The target is the YokE-like PH domain-containing protein from Actinomycetes, and the binder is a nanobody, with each chain numbered sequentially from its first residue as shown.

Target sequence: MTSTRASMSYATALNRNELFESPGLRRDIPALLHPEEEVLLVLPGVAGDFPDVMIATADRFLLASVAGPLKRSKIKKEVPAAQVTGARYRSGLFSRMRVATAAGGEITMVPNRKADAERFAHEFEHLIRTGSLPR

Starting binder sequence: EVQLVESGGGLVQAGGSLRLSCAASGFTAFIFGMTWYRQAPGKEREWVAAINFRGNTEYADSVKGRFTISRDNSKNTVYLQMNSLKPEDTAVYYCNVLAIDDDGIEYDYWGQGTQVTVSS

Predicted structure:
Amino acid sequence: MTSTRASMSYATALNRNELFESPGLRRDIPALLHPEEEVLLVLPGVAGDFPDVMIATADRFLLASVAGPLKRSKIKKEVPAAQVTGARYRSGLFSRMRVATAAGGEITMVPNRKADAERFAHEFEHLIRTGSLPR
Amino acid sequence: EVQLVESGGGLVQAGGSLRLSCAASGFTAFIFGMTWYRQAPGKEREWVAAINFRGNTEYADSVKGRFTISRDNSKNTVYLQMNSLKPEDTAVYYCNVLAIDDDGIEYDYWGQGTQVTVSS
Repeated sequence: MTSTRASMSYATALNRNELFESPGLRRDIPALLHPEEEVLLVLPGVAGDFPDVMIATADRFLLASVAGPLKRSKIKKEVPAAQVTGARYRSGLFSRMRVATAAGGEITMVPNRKADAERFAHEFEHLIRTGSLPR
Repeated sequence: EVQLVESGGGLVQAGGSLRLSCAASGFTAFIFGMTWYRQAPGKEREWVAAINFRGNTEYADSVKGRFTISRDNSKNTVYLQMNSLKPEDTAVYYCNVLAIDDDGIEYDYWGQGTQVTVSS
């Protein structure tokens, strides 16, 4: 059995979400991570019709595309953890997960599930403020 | 070139109907949603109705039951059907598009507006 800190922690964080069958999300995304990287939070979502994922690790925040018939998995955006300044999700018609950065912009994604996005935002805000996930 | 063109405004008697259109063209970013706003003389611009990319809609309380927002995916066009019009609906109506690029960066676009005048 071959596992890395990244693959094990990613699977744990991913499994907290309401899941869809997605080999790309489960299999291909961990391969983009450094083997020793500790994944803290994962939020699956979409860019239009195509699956995306937000990942917070101990070292960085990532937005990545998920592999499908027409698209390969890749990191789309990467920000050091120290440069993430906020995370918020507000329910409504135009709801999306919004991650603020020190550069002044926001990275956004439409999450698959409202409840998952609410938890992700709450826990990521706690992580930003305190340096650790809530208990 | 990104363009938003509103049309369908005009003068109508109270109780009448109008259908506004907002045609979006030139977008390379993903259109997340489209919103109608209005601004009456001497008043702040107010939110009226919105539709997201999944087809879900919301309405301001003042227009709920009288206005219907819809879209034609094949034409990137959004419509606002306005029924049972009242003099207080008199305003310039604006279309807003929220677009998101592949990197997750958001852009707001506004049309020039179309005048709706409801006479008593």

Every structure and every verdict on binding below is a computed prediction of interface quality, and none has been tested by experiment.

The first round made two replacements, I51→Y and D103→E. I51 sits in CDR2 and D103 in CDR3, the second and third of the nanobody's variable loops. The model gave no dependable placement for the starting design, so neither residue could be assigned a contact on the target. The pair came out ahead in the prediction, by a plain margin, and became the best design so far. Y51 now made light contact with the target's L93 and F94, while the backbone of E103 hydrogen-bonded to the target's K77. An acid near a lysine is a reasonable match of charge, but D103 was already acidic, and the two replacements were not separated. The contacts therefore don't show which one mattered.

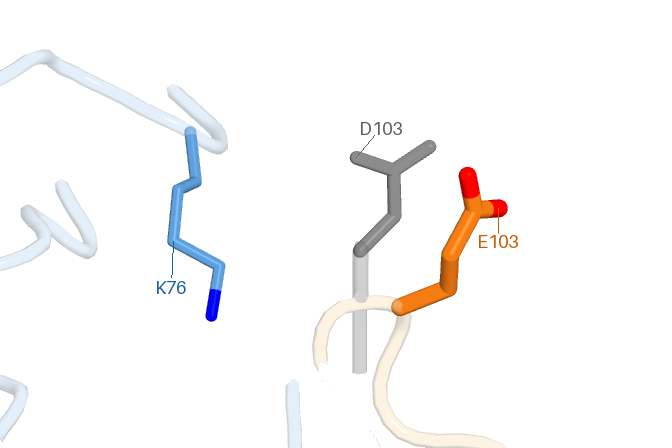
Close-up of D103→E, with the old side chain in gray, the new one in orange and the target's K76 in blue. Each close-up shows one of several predicted models, with close polar atoms joined by dashes; the text counts only contacts that most of the models share.

The next round replaced two aromatic residues of CDR1, the first variable loop: F30→Y and F32→Y. F30 lay against the target's V46 and G48, and F32 against its F94, R96 and V110. Together the replacements were predicted to be strongly damaging, so the best design so far stayed as it was. The model no longer found a reliable arrangement for the complex. Tyrosine keeps the ring but adds a polar hydroxyl, which probably suits these largely nonpolar surroundings less well. The pair doesn't reveal which position was more sensitive.

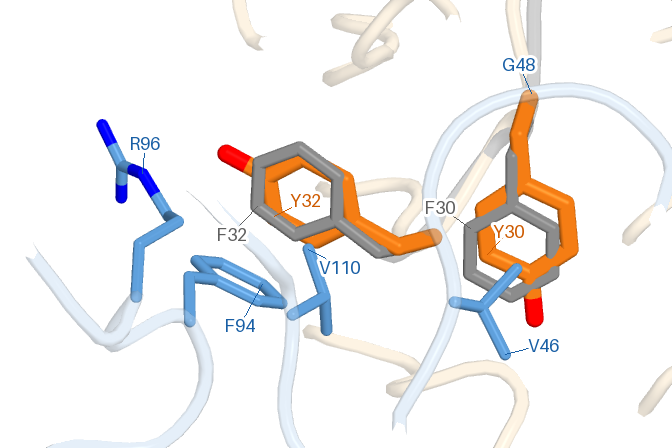
Close-up of F30→Y and F32→Y, the variant laid onto the earlier design's pose, with the target's V46, G48, F94, R96 and V110.

F32→Y then returned with a different partner, E103→D. F32 still rested against the target's F94, R96 and V110, and the backbone of E103 still hydrogen-bonded to K77. This version underperformed in silico by a wide margin, and neither replacement was kept. Its predicted placement was too uncertain for any new contact to be read. Aspartate keeps the negative charge on a shorter side chain, so charge alone doesn't account for the result. The added polarity of Y32 may have contributed, but the pairing leaves that open.

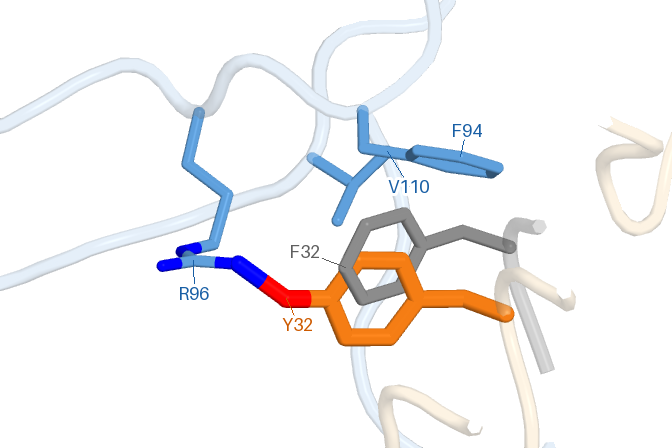
Close-up of F32→Y, with the target's F94, R96 and V110.

Another round combined G33→M in CDR1 with N52→Y in CDR2. G33 only grazed the target's F94. N52 did more: its side chain hydrogen-bonded to the backbone of L93 and also lay against L93 and F94. Predicted affinity was much lower, and the best design so far was retained. No trustworthy interface remained in the model. Both new side chains are much larger than the old ones, so crowding near L93 and F94 is a plausible cause, though the two effects can't be told apart.

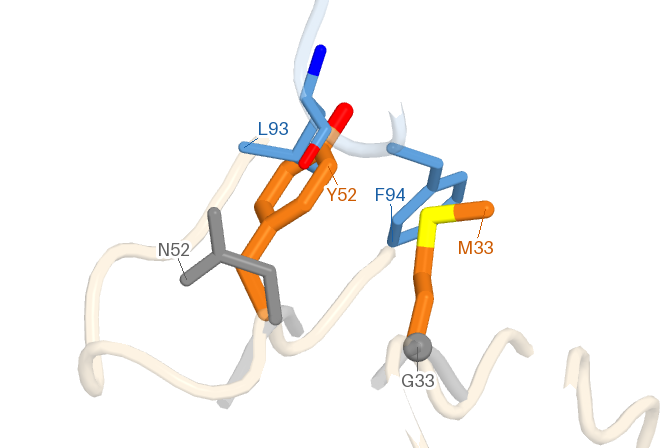
Close-up of G33→M and N52→Y, the variant laid onto the earlier design's pose, with the target's L93 and F94.

N52→Y was next joined to Y51→V, its neighbor in CDR2. Y51 touched L93 and F94 lightly, while N52 supplied the hydrogen bond to the backbone of L93 and packing against both residues. The combination was computed to be highly unfavorable, and it was not carried forward. The model lost its clear view of how the two proteins met. Giving up the compact, polar asparagine is one likely contributor, but Y51 changed at the same time.

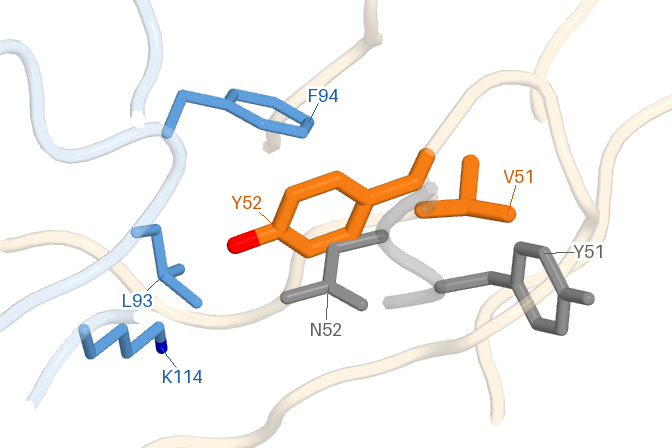
Close-up of Y51→V and N52→Y, with the target's L93, F94 and K114.

The following round paired R54→I in CDR2 with G104→R in CDR3. The side chain of R54 hydrogen-bonded to the backbone of the target's P111 and N112 and lay against N112. G104 made only slight contact with T108. The pair fell far behind in the prediction, leaving the best design so far unchanged. No dependable contacts could be assigned to I54 or R104. Isoleucine can't replace arginine's side-chain hydrogen bonds, while arginine puts a long, charged side chain where glycine had none. Either change could have contributed.

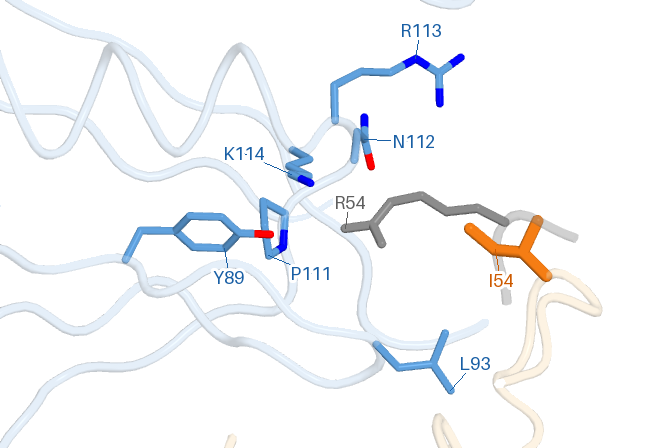
Close-up of R54→I, with the target's Y89, L93, P111, N112, R113 and K114.

One round made a single replacement in CDR3, I105→R. I105 had no steady contact with the target. Even so, the change was predicted to be severely damaging, and I105 was kept. The model gave no reliable position for R105. With so little contact beforehand, the interface offers no clear explanation for so large a drop.

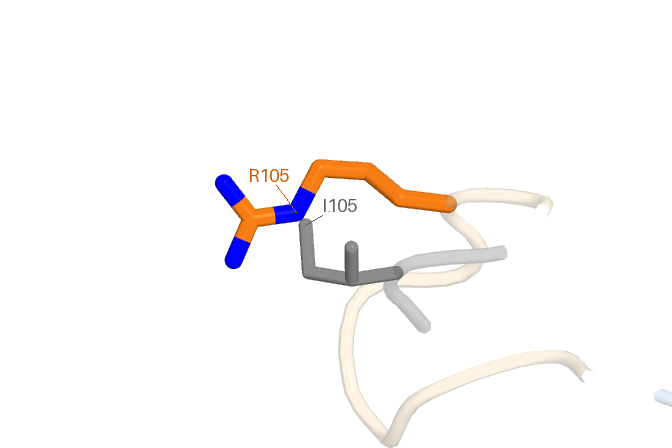
Close-up of I105→R, the variant laid onto the earlier design's pose, with no target residue close enough to be drawn.

F32→Y was then combined with F53→Y, which lies in CDR2. F32 rested against the target's F94, R96 and V110, and F53 also packed against V110. In silico, the double replacement performed far worse than the best design so far, which went forward unaltered. The predicted complex lost its definition. Two hydroxyl groups had been added around nonpolar V110, a plausible burden, although the result can't be divided between them.

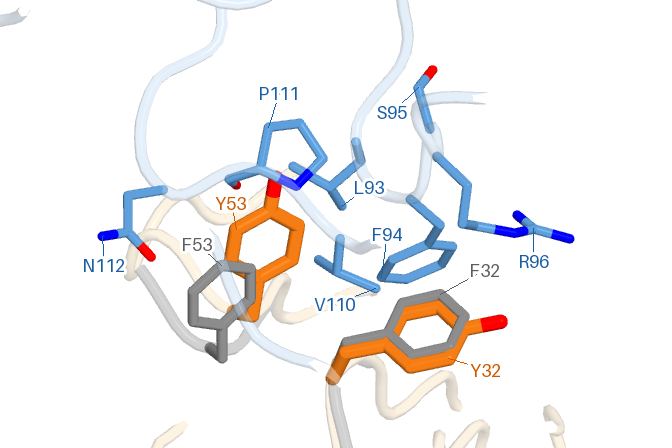
Close-up of F32→Y and F53→Y, the variant laid onto the earlier design's pose, with the target's L93, F94, S95, R96, V110, P111 and N112.

N52→T was tried alone. N52 still joined its side chain to the backbone of L93 by a hydrogen bond while resting against L93 and F94. Predicted affinity was far lower, so N52 remained. No trustworthy contacts were left for T52. Threonine is also small and polar, but it lacks asparagine's amide group, which suggests that polarity alone is not enough here.

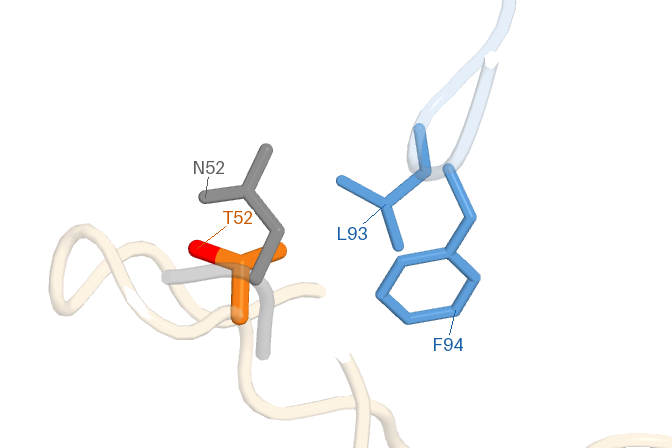
Close-up of N52→T, with the target's L93 and F94.

Next came F32→L, also alone. F32 was in contact with the target's F94, R96 and V110. The replacement was predicted to be advantageous, by a plain margin, and L32 entered the best design so far. L32 kept its packing against F94 but not against R96 or V110. Elsewhere, F30 gained contact with A47 and lost V46, and G104 formed a backbone-to-backbone hydrogen bond with T108, while R54 lost its hydrogen bonds to P111 and N112. Leucine is smaller than phenylalanine but still nonpolar, which probably suits F94 without the polar group that tyrosine brings.

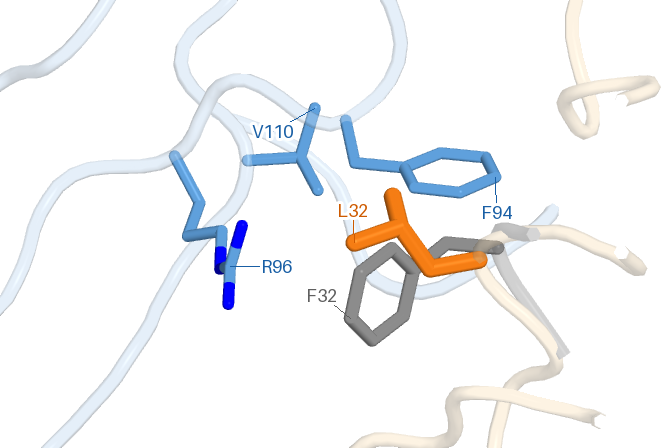
Close-up of F32→L, the old binder laid onto the new pose, with the target's F94, R96 and V110.

With L32 in place, A50→L and E58→V were introduced together in CDR2. A50 packed against the target's F94, and E58 lay against L93. The pair was computed to be very unfavorable and was dropped. The model could not place the altered loop with any certainty. L50 is bulkier than alanine, and V58 removes a negative charge, so size, charge or both may have mattered.

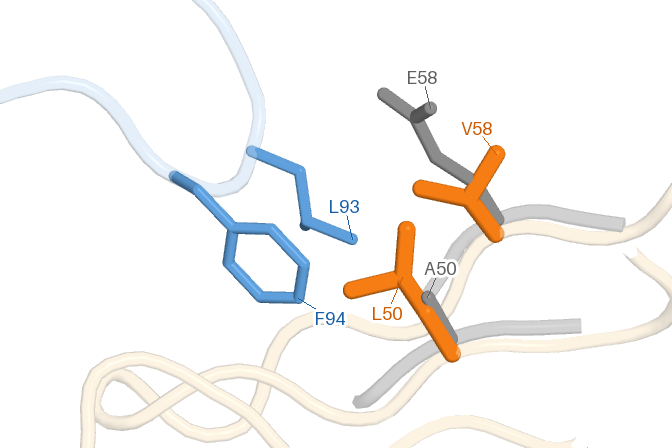
Close-up of A50→L and E58→V, the variant laid onto the earlier design's pose, with the target's L93 and F94.

A further round joined N56→W in CDR2 to I100→M in CDR3. N56 made slight contact with L93, and I100 packed against T108. These replacements came out far behind in the prediction, and the best design so far was unchanged. No reliable interface could be read from the result. Tryptophan is far larger than asparagine, whereas methionine remains nonpolar like isoleucine. That makes crowding at position 56 a possible reason, but not an isolated one.

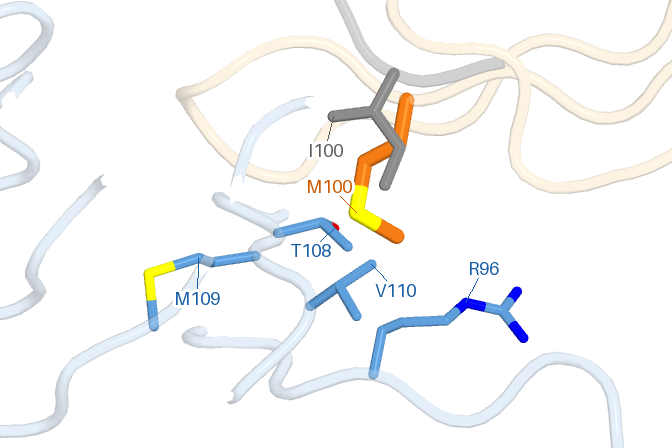
Close-up of I100→M, the variant laid onto the earlier design's pose, with the target's R96, T108, M109 and V110.

E106→R, in CDR3, was tested by itself. E106 formed salt bridges with the target's R96 and R98. The replacement was predicted to be profoundly damaging, and E106 stayed. The model no longer held a clear arrangement. Here the likely chemistry is simple: an acid that attracted two arginines had become a third positive charge, which would tend to repel them.

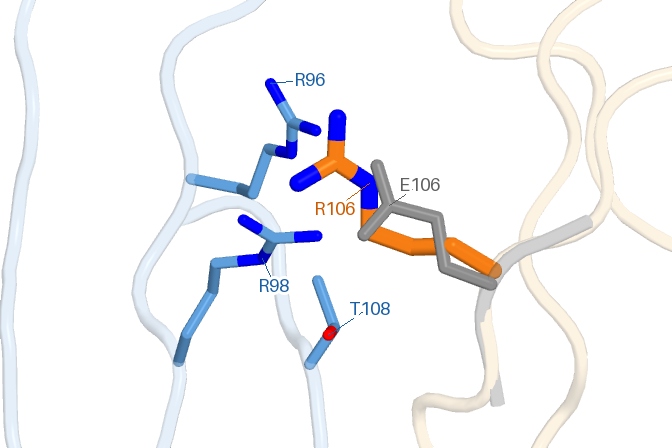
Close-up of E106→R, the variant laid onto the earlier design's pose, with the target's R96, R98 and T108.

G33→A and F53→L came next, in CDR1 and CDR2. G33 skimmed the target's F94, while F53 was packed against V46 and V110. Together they greatly underperformed in silico and were not retained. No dependable contacts were predicted for either new residue. L53 is nonpolar but lacks the aromatic ring of F53, and A33 adds a small side chain. The pair doesn't show which difference counted.

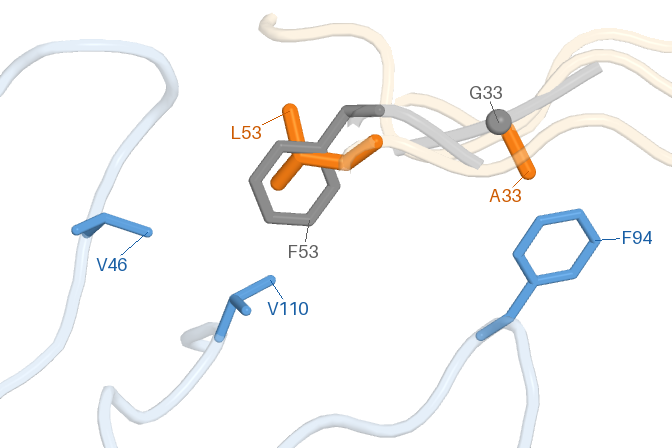
Close-up of G33→A and F53→L, the variant laid onto the earlier design's pose, with the target's V46, F94 and V110.

F30→G was a lone replacement in CDR1. F30 rested against A47, G48 and V110 on the target. Predicted affinity dropped sharply, so F30 was kept. The interface became too uncertain to describe. Glycine has no side chain to fill the space of the large aromatic ring, and losing that nonpolar packing is the likely reason.

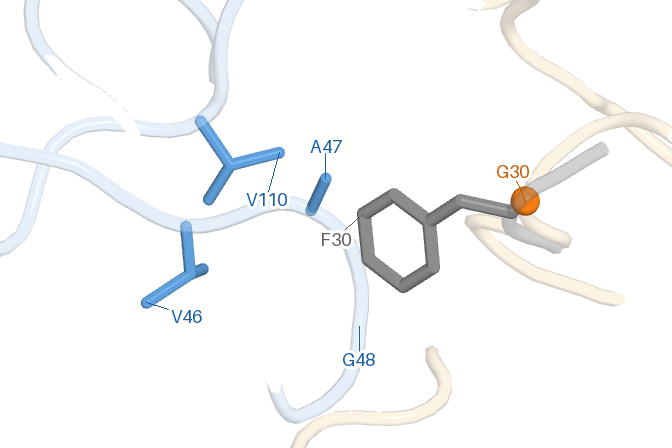
Close-up of F30→G, the variant laid onto the earlier design's pose, with the target's V46, A47, G48 and V110.

Two CDR2 asparagines were then made acidic, N52→D and N56→D. N52 hydrogen-bonded through its side chain to the backbone of L93 and packed against L93 and F94, while N56 touched L93 lightly. The pair was computed to be much worse than the best design so far, which went on without it. This time the model did give contacts: D52 and D56 both formed salt bridges with the target's K114, and D52 still packed against L93 and F94. However, the hydrogen bond to L93 was gone and the whole pose had shifted. F30 exchanged A47 for V46, L32 gained V110, and R54 regained its bond to P111, but I100 and G104 both lost their contacts with T108. The new charge pairing apparently did not make up for what the shift cost.

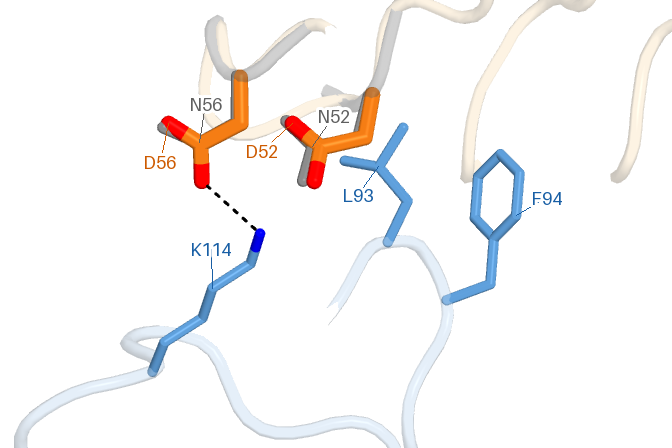
Close-up of N52→D and N56→D, the old binder laid onto the new pose, with the target's L93, F94 and K114.

Another round combined Y51→I, which restored the starting residue in CDR2, with I105→R in CDR3. Y51 lightly touched L93 and F94, and I105 now grazed the target's E106. The pair outperformed the best design so far in silico, by a plain margin, and both replacements were adopted. I51 kept the same light contacts, while R105 lightly touched the target's G105 and E106. A positive side chain near the acidic E106 is chemically reasonable, but R105 had fared far worse alone, when Y51 and F32 were present. Its predicted value seems to depend on its surroundings, and the contacts don't settle why.

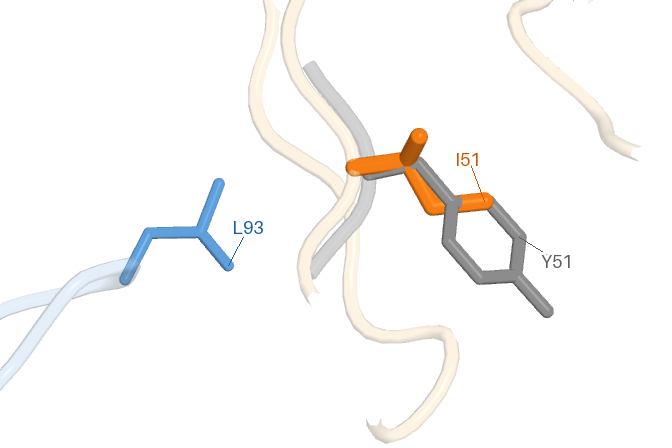
Close-up of Y51→I, with the target's L93.

That was the last round, and its design is the overall best, predicted to be far better than the start. It differs from the starting binder at three positions: L32, E103 and R105.

Final binder sequence: EVQLVESGGGLVQAGGSLRLSCAASGFTAFILGMTWYRQAPGKEREWVAAINFRGNTEYADSVKGRFTISRDNSKNTVYLQMNSLKPEDTAVYYCNVLAIDDEGREYDYWGQGTQVTVSS

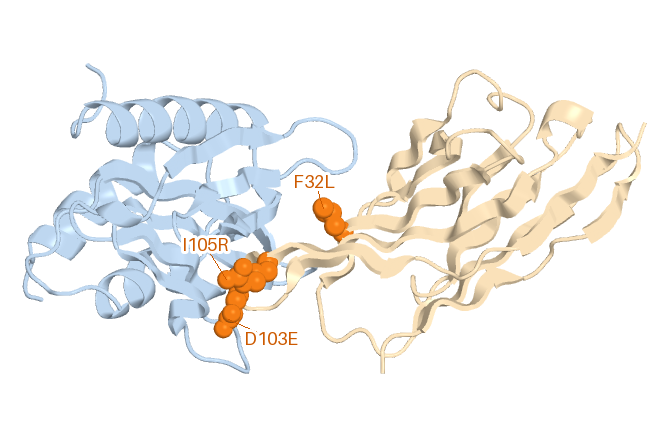
The whole final complex, with the target in pale blue, the binder in pale orange and the side chains that differ from the start shown as orange spheres.

Taken together, the predictions favor a binder that sets nonpolar side chains against the target's V46, A47, L93, F94 and V110, and acids against its basic residues. F30 is the clearest nonpolar anchor, since glycine there was strongly unfavorable on its own. Position 32 favors a nonpolar side chain, with leucine ahead of phenylalanine; tyrosine fared badly each time, though always with a partner. F53 belongs to the same nonpolar surface, but its tyrosine and leucine versions were tested only in pairs.

N52 combines a hydrogen bond to L93 with packing, and threonine alone was a poor substitute. Tyrosine and aspartate did no better, in pairs. Near F94, the predictions favor keeping G33 and A50 small, with the caution that their larger replacements always had company.

For charge, E106 should stay acidic to face R96 and R98, as its single replacement by arginine indicates. D102, which forms salt bridges with K74 and K76 in the final model, is worth preserving by the same logic, although it was never varied. R105 is favored only in the final setting. What to avoid is a positive charge at position 106, the loss of the ring at position 30, and the assumption that a new salt bridge will repay a shifted pose.